Scientist: A tryptophan sits just ahead of the active-site cysteines in our target, a thioredoxin from Agaricomycetes incertae sedis, and a 68-residue minibinder is modelled against it.

The target sequence is: MDATPKVFEDIVLKGGRKPVIVDFYADWCQPCRMLSPTLEQYTEDKSITDGKEFDLVTVDIDKQQELAAQYQVKSLPTVIAFKNGKQIDSFVGAIAPGLVRKFLMSL

The starting binder is: GKNKLNRPAWGILRVPAKDKDGKEIIVPVDTAKVETLDELAEKYSKKYGLDEKEFKETVLKEFPEFLQ

Folding the sequences together gives this model.
Amino acid sequence: MDATPKVFEDIVLKGGRKPVIVDFYADWCQPCRMLSPTLEQYTEDKSITDGKEFDLVTVDIDKQQELAAQYQVKSLPTVIAFKNGKQIDSFVGAIAPGLVRKFLMSL
Amino acid sequence: GKNKLNRPAWGILRVPAKDKDGKEIIVPVDTAKVETLDELAEKYSKKYGLDEKEFKETVLKEFPEFLQ
Repeated sequence: MDATPKVFEDIVLKGGRKPVIVDFYADWCQPCRMLSPTLEQYTEDKSITDGKEFDLVTVDIDKQQELAAQYQVKSLPTVIAFKNGKQIDSFVGAIAPGLVRKFLMSL
Repeated sequence: GKNKLNRPAWGILRVPAKDKDGKEIIVPVDTAKVETLDELAEKYSKKYGLDEKEFKETVLKEFPEFLQ
């Protein structure tokens, strides 16, 4: 579930047309605990997203400090979407579930 | 006041700072717990033993989108 540098390379950077959602979080981050369950549910249950499918990769910034620095994660939560190995969109903060769905559907 | 925080979503800012010994630290600022930049600077500089003016300037520099 949590990314290592190898998992990030294999799943995110070498990914194809199916969007990969990367959730940068920390255990002490209270708004992260509000967002993460919604993100997990909406990326697992394609009925919520009209059949559109996603992969979810979670990155613990305390364990993956270099990865967090590479993507300039200055606030938590930070969510970055990748498609074909390229960052295509992102958001910060614990946004409402309707906005999470809108974000996913735009990918 | 004029320095009210602009925070469209709840988040934790990772603010770089130096403590009194010059050691570099990352200060986690919970945007839900302060209303203004002055309140943020006073609360977190006191909590982490920082120079309040320097800390406030760092927040202005690093997070301009949250201070409009």

Colleague: That tryptophan is Trp28, and the site around it consists largely of loops. Every structure and outcome here is computed, and none comes from measurement. Each candidate is compared with the parent, meaning the best design so far.

Scientist: What does W10F do? The binder's Trp10, in a loop, rests against the target's Gln30, Pro31 and Met34 and shares a backbone hydrogen bond with Ala94.

Colleague: It is predicted to bind worse, so Trp10 stays. No reliable pose emerges, but the smaller ring may cover less of that helical patch.

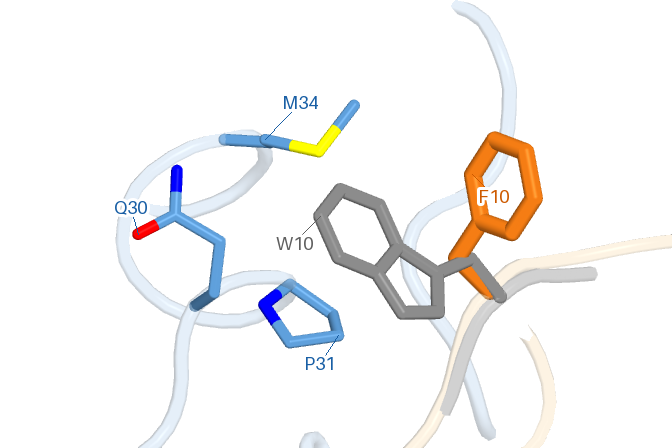
W10F beside the target's Gln30, Pro31 and Met34, with the old side chain gray, the new one orange and target residues blue. Here and below, any dashes link polar atoms that lie close in one sampled model; the description keeps to bonds found in a majority of the models.

Scientist: And E62D? Glu62, in the binder's second helix, forms a salt bridge and a backbone hydrogen bond with the target's Lys74.

Colleague: The predicted effect is strongly negative. The model cannot place this binder with confidence. Aspartate keeps the charge, so its shorter reach or lower helix propensity may be responsible.

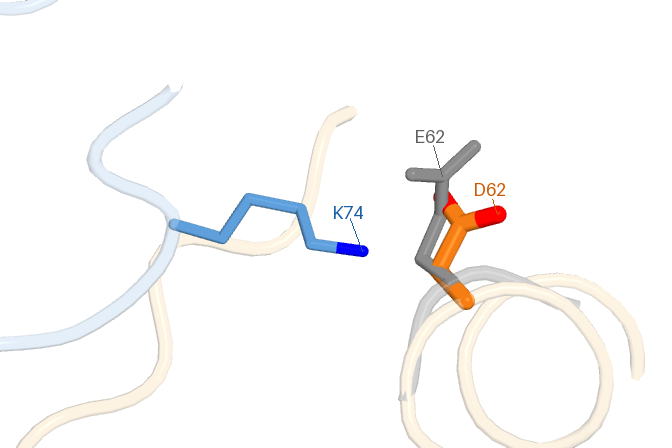
E62D next to the target's Lys74.

Scientist: What about A9V? The binder's loop residue Ala9 lies against the target's Gly93 and Ile95.

Colleague: It is predicted to weaken binding. Val9 keeps Gly93 but loses Ile95, perhaps because a side chain branched so near the backbone fits awkwardly here.

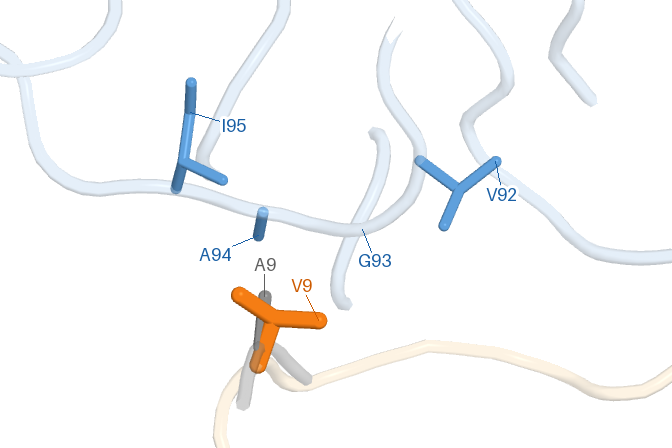
A9V with the target's Val92, Gly93, Ala94 and Ile95.

Scientist: L13F changes the binder's first strand, where Leu13 only grazes the target's Lys74 and Ser75. How does it fare?

Colleague: It is predicted to be very damaging, and gives no dependable pose. Leucine's faint contacts do not explain so large an effect.

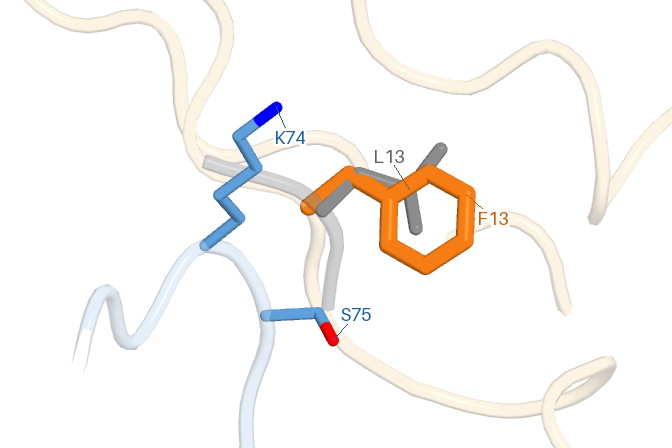
L13F near the target's Lys74 and Ser75.

Scientist: Suppose W10F comes with L13H, replacing both the tryptophan on the target's Pro31 patch and that leucine?

Colleague: The pair is predicted to bind far worse, so the starting design remains the parent. The binder's placement is uncertain, and the histidine's own effect is untested.

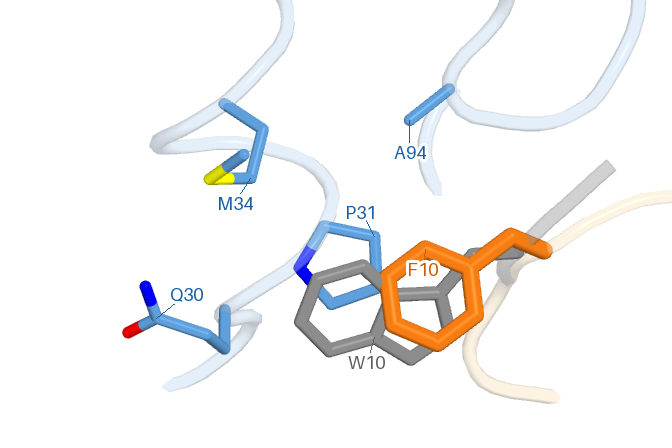
W10F from this pair, with the target's Gln30, Pro31, Met34 and Ala94.

Scientist: What does A9R do to the small alanine's contact with the target's Gly93 and Ile95?

Colleague: It is predicted to strengthen binding greatly, and this candidate becomes the parent. Arg9 lies against Ile95 and hydrogen-bonds to the backbone of the target's Val92. Elsewhere, the binder's Phe63 and Phe66 gain contact with the target's Ser75, and its Glu65 with Val92. Arginine probably suits this spot because it is slender near its base and, unlike alanine or valine, has a side chain that can donate to a backbone carbonyl.

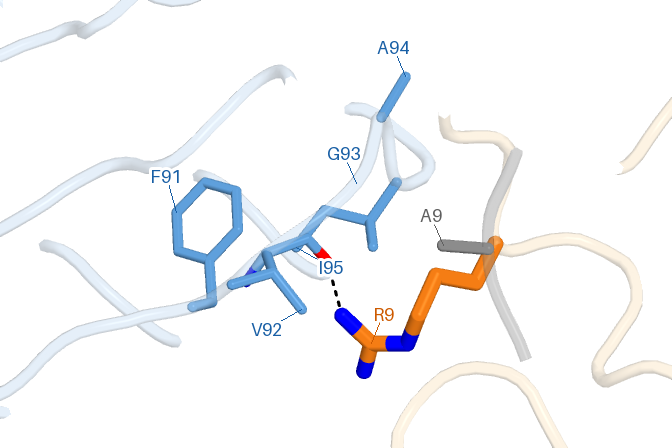
A9R along the target's stretch from Phe91 to Ile95.

Scientist: How about E65R with F66L? In that binder loop, Glu65 touches the target's Val92, while Phe66 covers Ser75, Val92 and Gly93.

Colleague: Together they are predicted to weaken binding sharply. With no trustworthy pose, the cause could be the charge reversal, the lost ring or both.

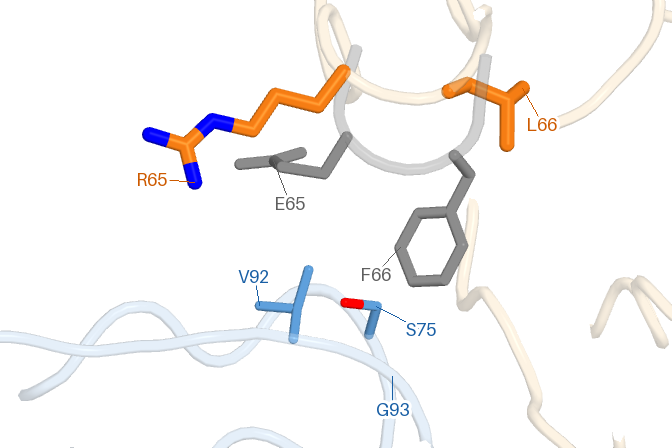
E65R and F66L laid onto the parent's pose, with the target's Ser75, Val92 and Gly93.

Scientist: And I12L? Ile12, in the binder's first strand, nestles against the target's Trp28, Cys29 and Pro31, and its backbone hydrogen-bonds to that of Leu76.

Colleague: This candidate is predicted to bind much worse, and no convincing complex forms. Leucine is the same size, so shape probably matters: isoleucine branches closer to the backbone, which also suits a strand.

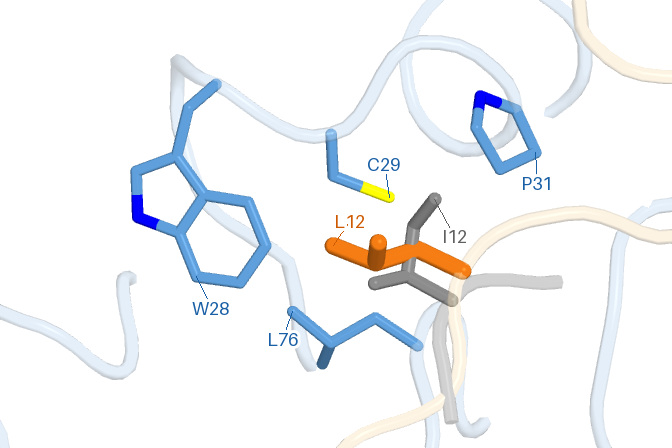
I12L superimposed on the parent's pose, with the target's Trp28, Cys29, Pro31 and Leu76.

Scientist: What about R14F, on the same strand? Arg14 touches the target's Ile61 and Lys74, hydrogen-bonds to the Val73 backbone and pairs backbone to backbone with Lys74.

Colleague: The predicted effect is positive, and R14F joins A9R in the parent. Phe14 gives up the Val73 bond but keeps the backbone pairing, and contacts the target's Trp28, Ile61, Lys74, Ser75 and Leu76. The binder's Ile12 loses touch with Cys29. The ring likely fills a largely hydrophobic hollow better than a charged chain does.

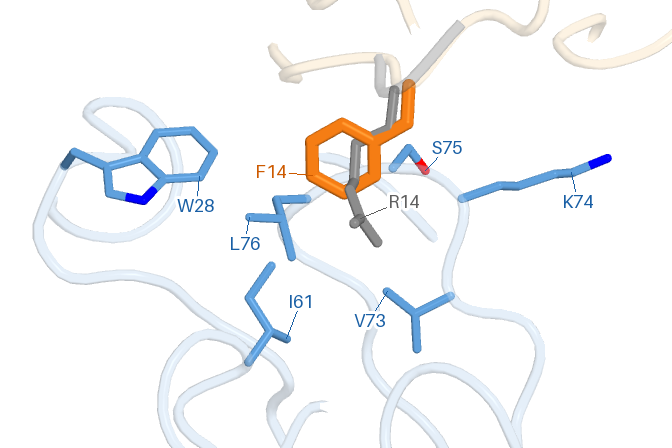
R14F among the target's Trp28, Ile61, Val73, Lys74, Ser75 and Leu76.

Scientist: F66R replaces the binder's ring over the target's Ser75, Val92 and Gly93. What follows?

Colleague: It is predicted to be severely damaging. Arg66 hardly reaches those residues, and the binder's Arg9 and Glu65 lose the target's Ile95 and Val92, respectively. A flat, nonpolar ring may help seat this whole edge.

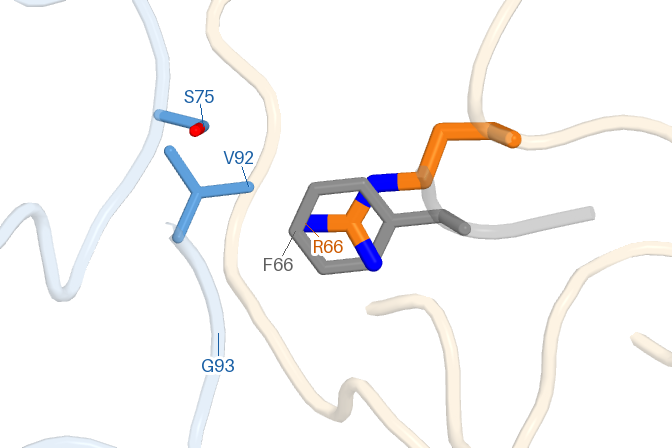
F66R with the target's Ser75, Val92 and Gly93.

Scientist: And F66H, at the same patch?

Colleague: That is predicted to bind worse, so Phe66 stays. His66 holds only Val92, which the binder's Arg9 now also touches. The smaller, more polar ring seems unable to span the patch.

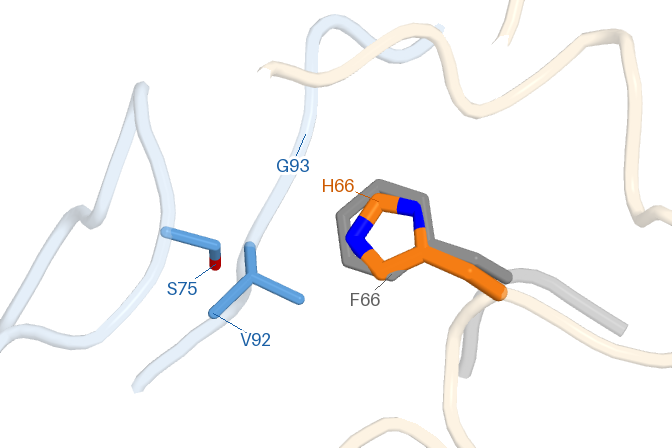
F66H beside the target's Ser75, Val92 and Gly93.

Scientist: What does I12V do? In this parent, Ile12 leans on the target's Trp28 and Pro31 and keeps its backbone bond to Leu76.

Colleague: Its predicted effect is negative, and the parent is unchanged. Val12 makes the same contacts, so they offer no explanation.

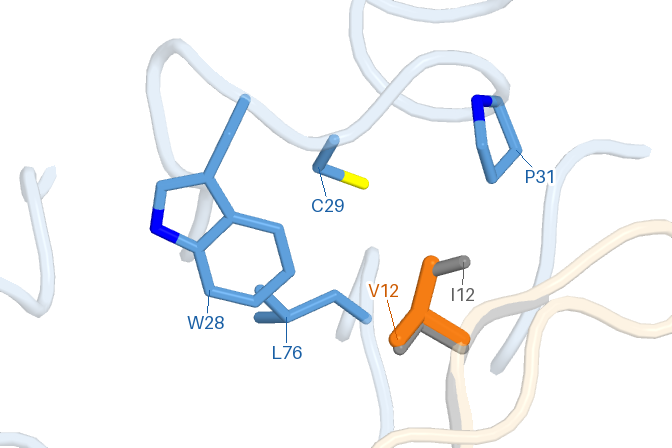
I12V with the target's Trp28, Cys29, Pro31 and Leu76.

Scientist: How about F14V, where the binder's ring sits among the target's Trp28, Ile61 and the loop from Lys74 to Leu76?

Colleague: It is predicted to weaken binding drastically, leaving the pose unresolved. Valine is probably too short to reach across a space that both arginine and phenylalanine span.

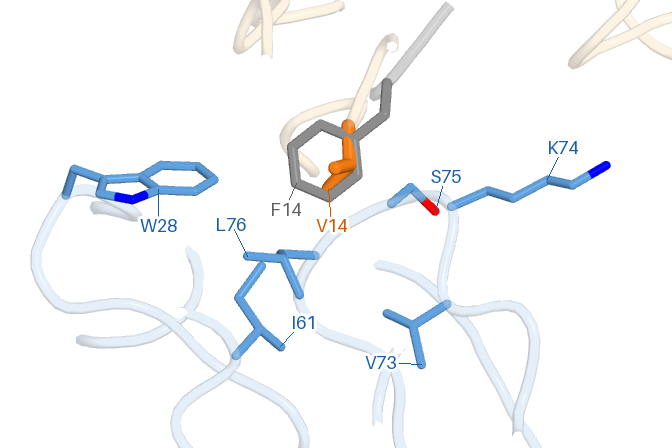
F14V amid the target's Trp28, Ile61 and Val73 through Leu76.

Scientist: What if W10F and I12V come together? Both old residues touch the target's Pro31, with Trp10 also on Gln30 and Met34, and Ile12 on Trp28.

Colleague: The pair is predicted to be tolerated, with about no change, so the parent stays. Phe10 loses Gln30, Val12 picks up the target's Cys29, and both backbone bonds persist. Each substitution alone is unfavorable, W10F in an earlier parent, so their effects seem to depend on context.

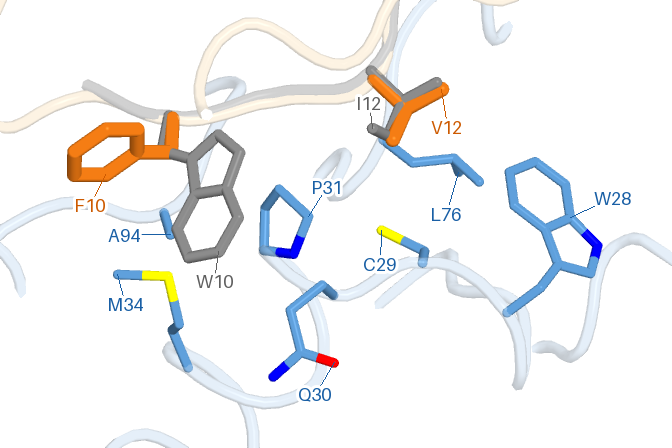
W10F and I12V with the target's Trp28 through Pro31, Met34, Leu76 and Ala94.

Scientist: And P8E with I12V? The binder's loop residue Pro8 just brushes the target's Ala94 and Ile95, while Ile12 sits on Trp28 and Pro31.

Colleague: This combination is predicted to be advantageous, and both substitutions enter the parent. Glu8 is as peripheral as proline, Val12 keeps the same partners, and the binder's Arg9 gains packing against the target's Val92. Since I12V alone sets the same parent back, P8E appears responsible, at least alongside valine. Removing proline may let the loop settle, though the contacts say little.

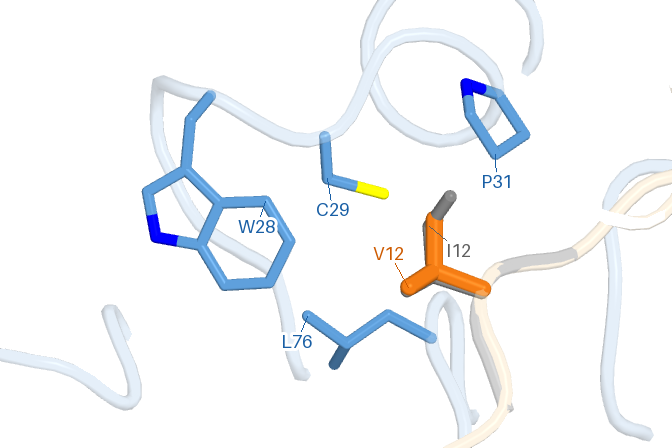
I12V from this pair, with the target's Trp28, Cys29, Pro31 and Leu76.

Scientist: E65Q removes the charge from the binder's glutamate lying against the target's Val92. What happens?

Colleague: Predicted binding is essentially unchanged, and the parent keeps Glu65. Gln65 still touches Val92, although the binder's Phe63 loses the target's Ser75. The negative charge seems dispensable here.

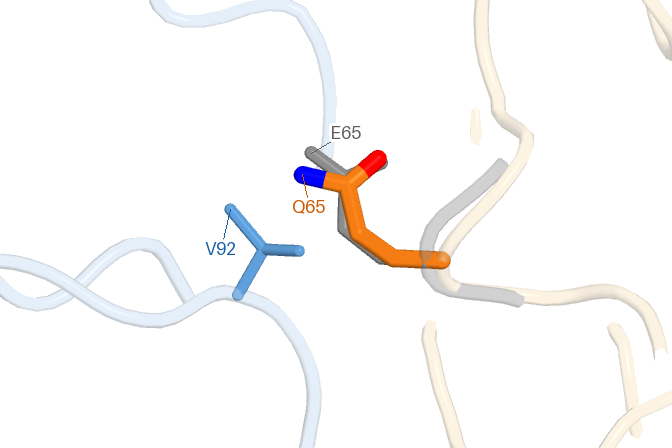
E65Q next to the target's Val92.

Scientist: What about R9W with W10D? The binder's Arg9 bonds to the target's Val92 backbone and lies along Val92, Gly93 and Ile95, while Trp10 covers Gln30, Pro31 and Met34.

Colleague: The candidate is predicted to bind far worse. Trp9 keeps Gly93 and Ile95 but loses Val92, and Asp10 retains only Pro31 and the backbone bond to Ala94. The binder's Val12 gains Cys29 and its Phe14 gains Val73, while its Phe63 loses Ser75. The missing hydrogen bond and reduced nonpolar cover may both contribute.

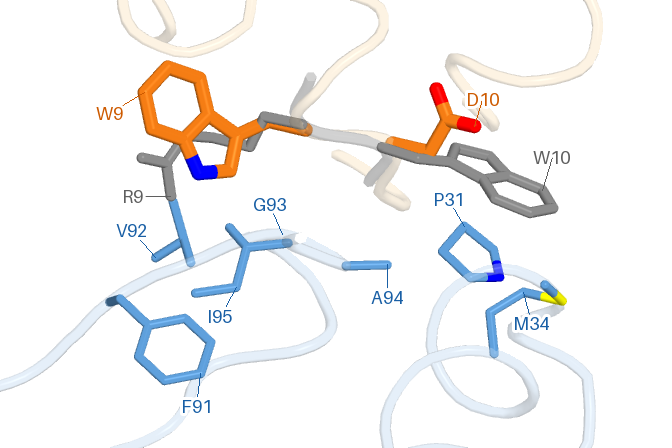
R9W and W10D with the target's Pro31, Met34 and Phe91 through Ile95.

Scientist: Which design comes out best overall?

Colleague: The one carrying P8E, A9R, I12V and R14F. It is predicted to bind far better than the start, with a confidently modelled interface.

Its sequence is: GKNKLNRERWGVLFVPAKDKDGKEIIVPVDTAKVETLDELAEKYSKKYGLDEKEFKETVLKEFPEFLQ

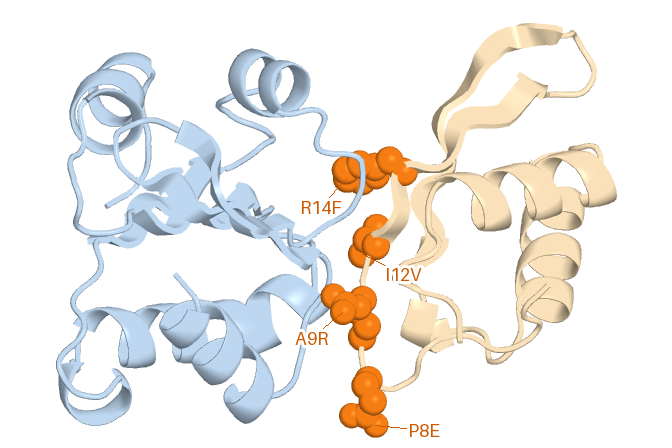
The final complex, with the target pale blue, the binder pale orange and the side chains that differ from the start as orange spheres.

Scientist: So what does this target want from a binder?

Colleague: The predictions favor a loop and strand whose backbone hydrogen-bonds to the target's Ala94, Leu76 and Lys74, through binder positions 10, 12 and 14. Position 9 does best with arginine, reaching the target's Val92 backbone. Position 10 suits a large aromatic over Pro31 and Met34. Position 12 takes isoleucine or, depending on its neighbors, valine against Trp28 and Pro31, and the best design pairs that valine with Glu8. Position 14 favors phenylalanine among Trp28, Ile61 and Leu76.

Near the binder's other end, the predictions favor Glu62 and Phe63 beside the target's Lys74, and Phe66 across Ser75, Val92 and Gly93, while position 65 accepts glutamate or glutamine. They argue against valine at 9 or 14, leucine at 12, phenylalanine at 13, aspartate at 62, and arginine or histidine at 66. Even a substitution that preserves size or charge can carry a large predicted cost here.